The starting design was an 87-residue helical minibinder modelled against a TlpA family protein disulfide reductase from Ideonella alba. All structures here were computed, so every effect on binding is a prediction, not a measurement.

Target sequence: MTITRRASLATLASLGAVSAQAGLVDWFNGVRVDARIDLPPLDWLAAPPPPGGTMTLWYFWATWCEPCRQTLPLLNTWLTRYPALRIVAVTDEPAATVRSFAERVPLQMAVALDPQRALLGPLGIRALPYAMLLDRGQVVRWKGQPKALEPAQLHAWLAQG

Starting binder sequence: NSEELEELEDVRQELANNPEARRGFYYYAMGFARRHKGDGVSEESVESFARKFTPENLRRMTAEEFEDLLKEFLGDDYEDFIEDLFQ

Folding the sequences together gives this model.
């Protein structure tokens, strides 16, 4: 029996619930917990994230995505509250589009530009908003929508260093 | 083909019943259209898609009507979208 992520959507639904947090949005995105991510060279809107930190939240978004924009204040709060957390917001949009957006809505996190989908393609990022949390070894510790990440769980991962 | 329609029926049912999946699929389809059409994604086509892409309509429509809804929005990009979705 062959079960692919795409081909098994109906099978998972018929076998009962994928957890509410994992739903169809996780089905559309290819990130796997415990996978080690090979990060390609990326273009940055301004500067890459500062060095250091314990964990990096890779946030997948677009300027035209309303729920993505509604998530930005939460991420800004996390940057202030968790000094050991880095946040990288990745979009496949042109730099000019993101710069124009940023004139109206300040972006407090590092912004990576992936117009050729060198990162987003292999990760299978299709549905937005979405995120993955990487440790220092670039291993996925968590995936999902940022609003679904419990603050206590994030704090615990950051405390483990 | 009939296999694609069966897969679309499963997607339609999930979207009708799962708000997070419905929202995610909406922004997946929107992103696909914008990447392939650029400025060719009109406000009118977005509004028409959004108006029809509701849980009530998704519950009532057939797999063929769901296919037609996607074709109306995606136009020439529909086949590539379906290949990406079911890849």
């Amino acid at each position: 029996m062959t079960i692919t992520r795409r081909a098994s959507l109906a099978t998972l639904a018929s076998l009962g619930a994928v957890s509410a947090q994992a739903g169809l949005v996780d089905w559309f995105n290819g990130v796997r917990v415990d996978a080690r991510i090979d990060l390609p060279p990326l273009d940055w809107l301004a500067a890459p994230p500062p060095p250091g930190g314990t964990m990096t939240l890779w946030y997948f978004w677009a300027t035209w995505c309303e729920p993505c924009r509604q998530t930005l204040p939460l991420l800004n709060t996390w940057l202030t509250r968790y000094p050991a957390l880095r946040i990288v917001a990745v979009t496949d949009e042109p730099a000019a589009t993101v710069r124009s957006f940023a004139e109206r809505v300040p972006l407090q996190m590092a912004v990576a530009l992936d117009p050729q989908r060198a990162l987003l393609g292999p990760l299978g990022i299709r549905a937005l908003p979405y995120a993955m949390l990487l440790d220092r070894g670039q291993v996925v510790r968590w995936k999902g929508q940022p609003k679904a990440l419990e603050p206590a769980q994030l704090h615990a991962w950051l405390a483990q260093g | 083909n009939s296999e694609e329609l069966e897969e679309l029926e499963d997607v339609r049912q999930e979207l009708a019943n799962n708000p997070e999946a419905r929202r995610g699929f909406y922004y997946y389809a929107m992103g696909f259209a914008r990447r392939h059409k650029g400025d060719g994604v009109s406000e009118e086509s977005v509004e028409s898609f959004a108006r029809k892409f509701t849980p009530e309509n998704l519950r009532r429509m057939t797999a063929e009507e769901f296919e037609d809804l996607l074709k109306e929005f995606l136009g020439d990009d529909y086949e590539d979208f379906i290949e990406d979705l079911f890849q």

The binder's helix 2 made the broadest contact, lying against the target's Phe28, Trp64, Cys65, Pro67, Arg126 and Ala127 and forming a salt bridge with Asp92. Helix 1 rested on target Ala10 and Leu24. Helix 6 and the tail reached target Arg6, Trp27, Phe28 and Arg126.

## Trial 1: Tyr27Phe

Tyr27Phe, in binder helix 2, weakened predicted binding. The new ring packed against target Trp64, Cys65 and Pro67 just as the old one had, but the binder shifted. Since the mutation removed only a hydroxyl, that group may have helped position the ring, although the contacts did not show how.

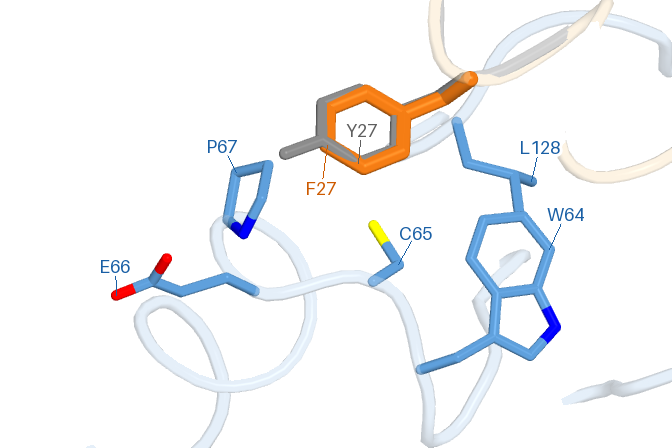
Tyr27Phe beside target Trp64, Cys65 and Pro67, with the old side chain gray, the new one orange and target residues blue. Throughout, dashed lines are the polar contacts of just the one model drawn; the description keeps to bonds found in a majority of the models.

## Trial 2: Phe25Val

With Phe25Val, also in helix 2, the design was inferior by the score. Both side chains touched target Phe28, but the binder settled differently. A short, branched valine probably covered that aromatic ring less well than phenylalanine had.

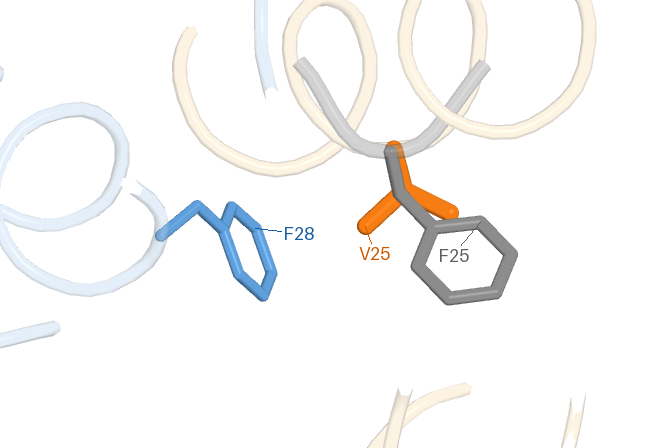
Phe25Val next to target Phe28.

## Trial 3: Glu14Leu

Predicted binding grew stronger with Glu14Leu in helix 1. Glutamate had rested on target Leu24, and leucine kept that contact, plausibly suiting a hydrophobic partner better than a charged residue could. The binder also moved, letting its Glu7 form a salt bridge with target Arg6 and its Asp10 reach target Ala13. Leu14 entered the working design.

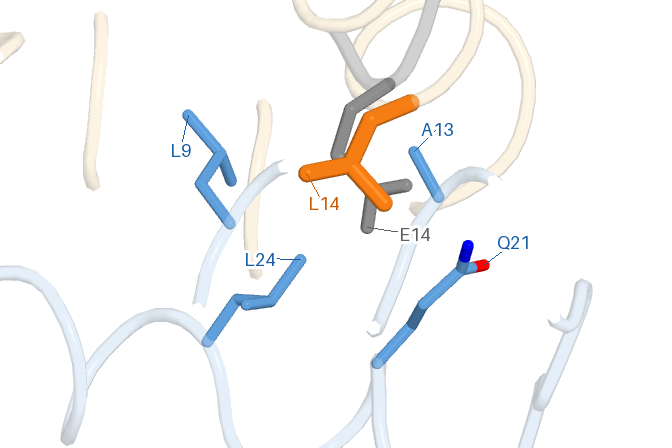
Glu14Leu among target Leu9, Ala13, Gln21 and Leu24.

## Trial 4: Tyr28Ile

Tyr28Ile, in helix 2, made predicted binding far weaker. Tyrosine had lain against target Phe28, Arg126 and Ala127, whereas the isoleucine variant could not be placed reliably. A broad ring can meet both an aromatic neighbour and the flat face of an arginine, and isoleucine presumably lacked that shape and reach.

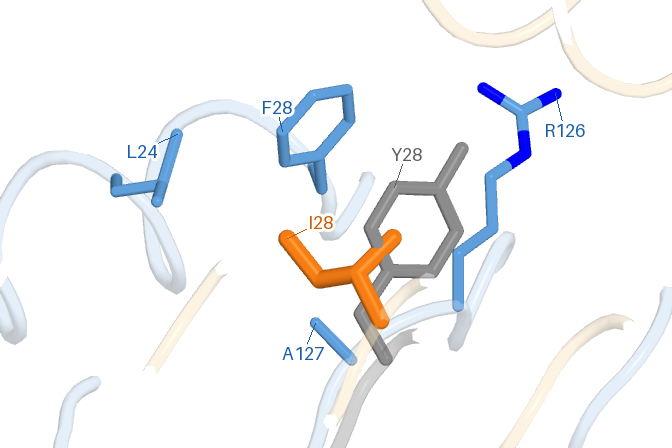
Tyr28Ile with target Leu24, Phe28, Arg126 and Ala127.

## Trial 5: Phe86Leu

Phe86Leu, at the end of helix 6, proved superior by the score and was kept. Leucine still packed on target Arg6 and made a backbone hydrogen bond with it, but gave up phenylalanine's contact with target Leu9. Elsewhere, binder Asp10, Leu14 and Leu85 gained contacts with target Leu9, Leu12 and Phe28, respectively. The smaller side chain may have let the surrounding helices settle closer.

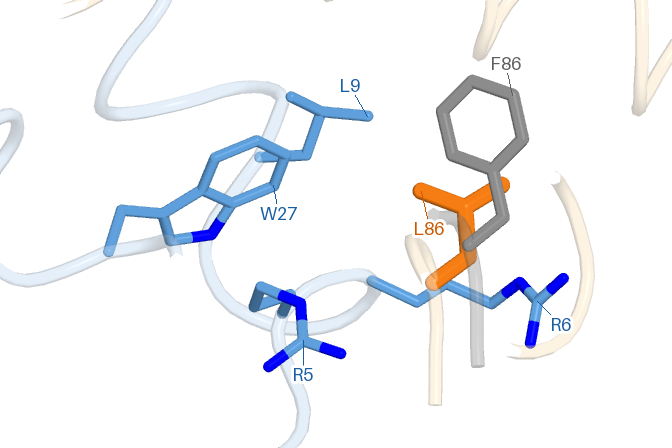
Phe86Leu near target Arg5, Arg6, Leu9 and Trp27.

## Trial 6: Leu85Phe

One position earlier, Leu85Phe gave much weaker predicted binding. Phenylalanine retained leucine's packing on target Trp27 and Phe28 and its backbone hydrogen bond to Arg5. However, binder Leu14 left target Leu24, and binder Arg35 lost its salt bridge with target Asp92. The bulkier ring may have tilted the binder, disturbing distant contacts.

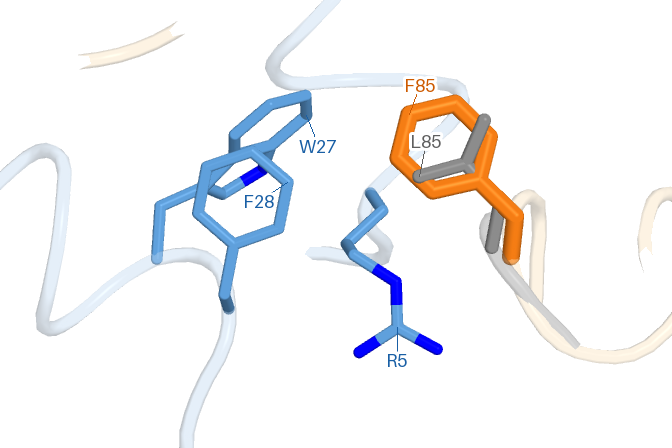
Leu85Phe against target Arg5, Trp27 and Phe28.

## Trial 7: Arg34His

Arg34His, in helix 2, left the design far inferior by the score. Histidine packed on target Trp64, as arginine had. Yet binder Tyr27 lost Trp64, binder Leu85 lost target Phe28, and the salt bridge from binder Arg35 to target Asp92 broke. These wider losses probably mattered more than the local contact.

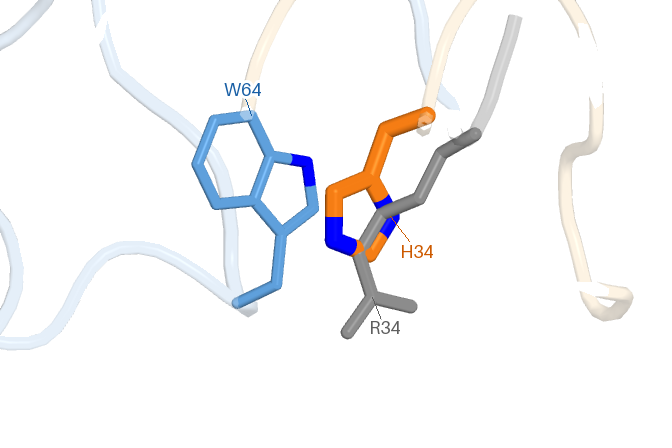
Arg34His beside target Trp64.

## Trial 8: Gly24Lys

Predicted binding became much weaker with Gly24Lys in helix 2. Glycine had only grazed target Phe28, Ala127 and Leu128, and with lysine the model found no dependable arrangement of the complex. Burying a positive charge among these nonpolar residues was a likely cost.

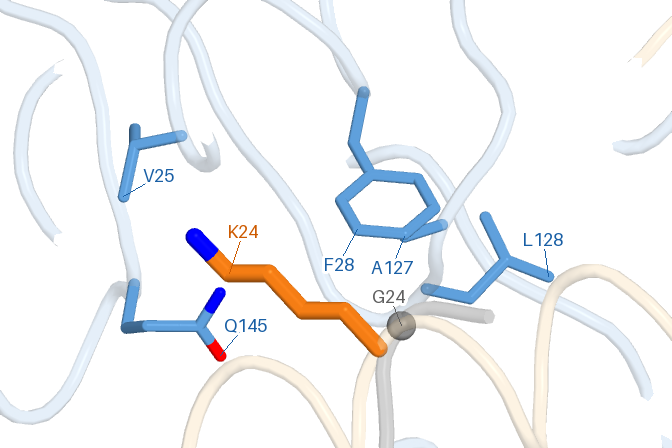
Gly24Lys amid target Val25, Phe28, Ala127, Leu128 and Gln145.

## Trial 9: Gly24Met

At the same position, Gly24Met strengthened predicted binding. Where glycine had offered almost no contact, methionine packed against target Val25, Phe28 and Ala127. It is long and flexible like lysine but uncharged, which suggested that the space favored a nonpolar filling. In helix 1, binder Glu7 traded its salt bridge with target Arg6 for contact with Ala10, which binder Val11 also reached. Met24 joined the working design.

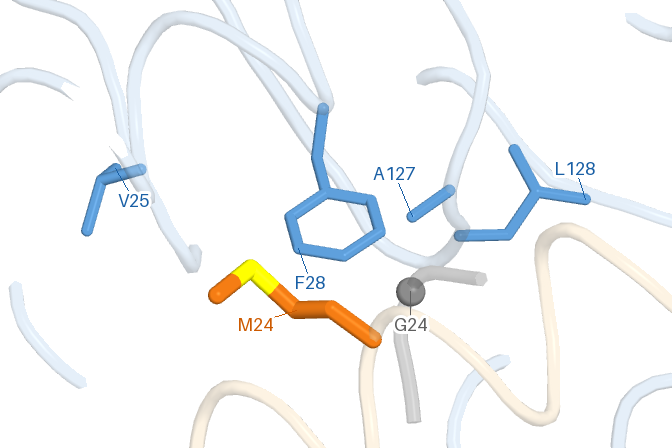
Gly24Met with target Val25, Phe28, Ala127 and Leu128.

## Trial 10: Arg35Glu

Arg35Glu, in helix 2, was far inferior by the score. Arginine had formed a salt bridge with target Asp92 despite sitting near the positive target Arg117. The glutamate variant had no reliable placement. Although an acid might have suited Arg117, losing the bridge and facing Asp92 with a like charge apparently counted for more.

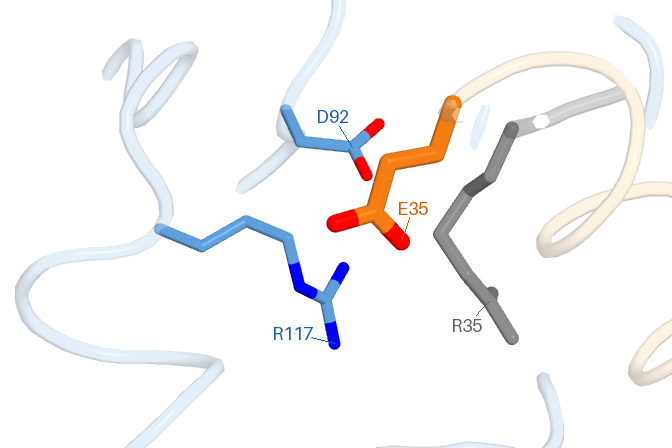
Arg35Glu near target Asp92 and Arg117.

## Trial 11: Met24Ala

Met24Ala resulted in weaker predicted binding. Alanine still touched target Val25 and Phe28 but fell short of Ala127. The binder shifted, with its Glu7 returning to target Arg6 and its Val11 leaving target Ala10. Taken with the glycine and lysine variants, this suggested that the site favored length as well as nonpolar character, and Met24 stayed.

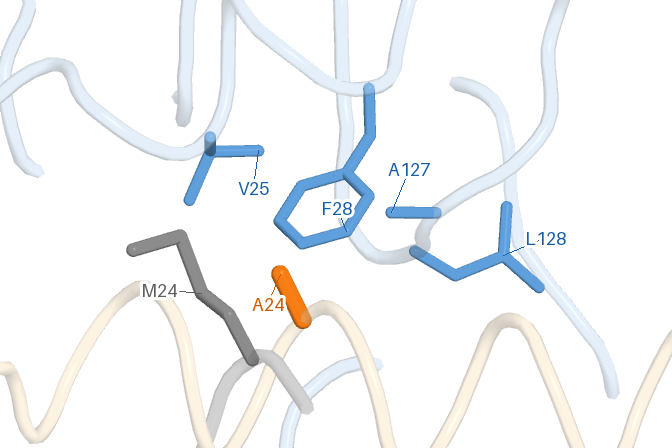
Met24Ala beside target Val25, Phe28, Ala127 and Leu128.

## Trial 12: Arg34His

Tried again, now with Met24 present, Arg34His made predicted binding stronger and was carried forward. Histidine again took arginine's place on target Trp64, and binder Tyr27 again lost that residue, but this time the salt bridge to target Asp92 survived. Met24, the only difference from trial 7, may have steadied helix 2 enough to accommodate histidine. The contacts did not explain why histidine then surpassed arginine.

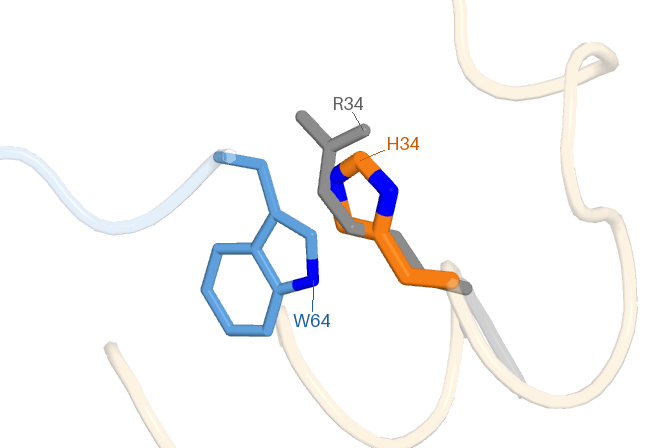
Arg34His against target Trp64.

## Trial 13: Gly31Asn

By the score, Gly31Asn in helix 2 was inferior. Glycine had scarcely met target Trp64, while asparagine packed on Trp64 and Leu128 and hydrogen-bonded to the backbone of target Arg126. The binder moved, however, and helix 1 exchanged contacts, with its Val11 and Leu14 leaving target Ala10 and Leu9. Making room for a side chain may have cost more than the new bond returned.

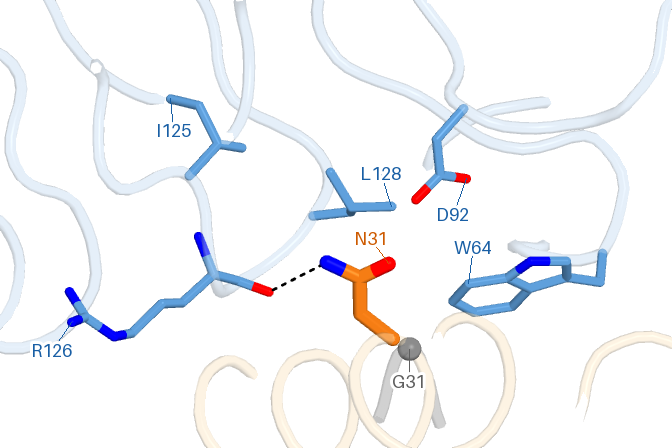
Gly31Asn among target Trp64, Asp92, Ile125, Arg126 and Leu128.

## Trial 14: Tyr28Gln

Tyr28Gln led to far weaker predicted binding. Tyrosine had by then been packing on target Trp27, Phe28 and Arg126, and glutamine left the binder's position uncertain. With both a polar and an aliphatic replacement faring poorly, the aromatic ring seemed to be the important feature.

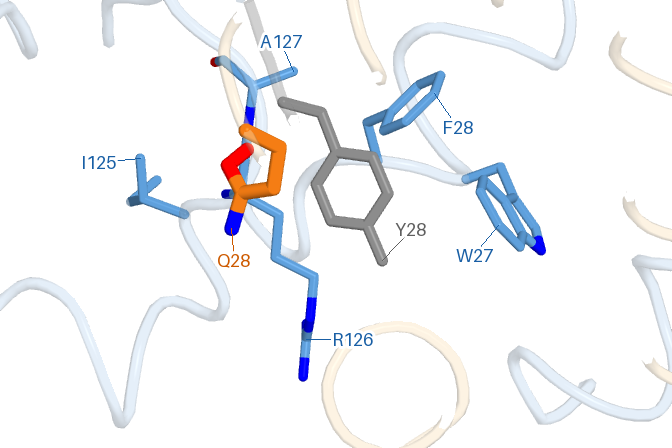
Tyr28Gln with target Trp27, Phe28, Ile125, Arg126 and Ala127.

## Trial 15: Tyr27Lys

With Tyr27Lys, the design was greatly inferior by the score. Tyrosine had covered target Cys65 and Pro67, but the lysine variant yielded no trustworthy complex. A flexible, charged chain probably matched this nonpolar patch poorly. Phenylalanine's smaller penalty in trial 1 was consistent with the ring mattering most and the hydroxyl adding something.

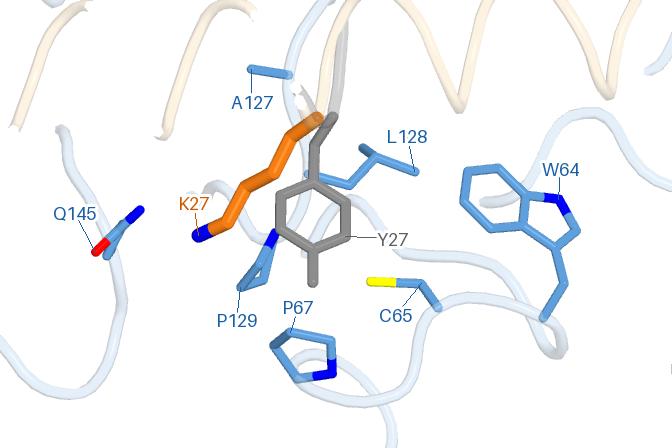
Tyr27Lys near target Trp64, Cys65, Pro67, Ala127, Leu128 and Pro129.

## The resulting design

The best design was the one from trial 12, carrying Glu14Leu, Gly24Met, Arg34His and Phe86Leu. Its predicted binding was far stronger than that of the starting design, and its interface was modelled with confidence.

Final binder sequence: NSEELEELEDVRQLLANNPEARRMFYYYAMGFAHRHKGDGVSEESVESFARKFTPENLRRMTAEEFEDLLKEFLGDDYEDFIEDLLQ

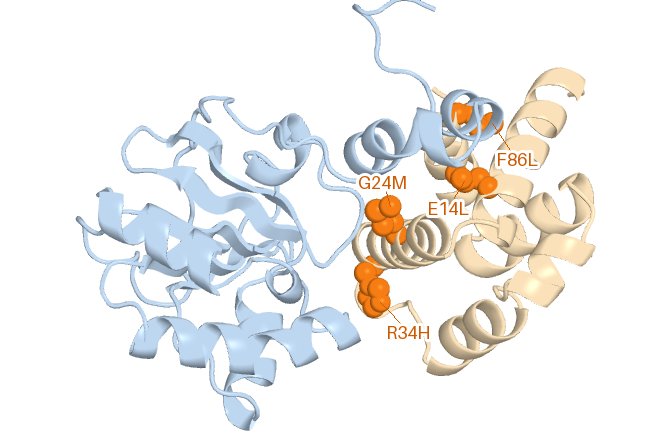
The whole final complex, with the target pale blue, the binder pale orange and side chains that differ from the start as orange spheres.

The predictions favored a binder that covered the target's hydrophobic surface around Leu9, Leu24, Val25, Trp27 and Phe28. That meant leucine at binder positions 14 and 85, a long nonpolar side chain at 24, and aromatic rings at 25 and 28, with leucine preferred to phenylalanine at 86. Along the rest of helix 2, they favored tyrosine at 27 against target Cys65 and Pro67, glycine at 31, and a positive residue at 35 to pair with target Asp92. Histidine at 34, against target Trp64, was favored only with Met24 present.

The changes to avoid, by these predictions, were lysine at binder position 24 or 27, an acid at 35, loss of the ring at 25 or 28, and added bulk at 31 or 85.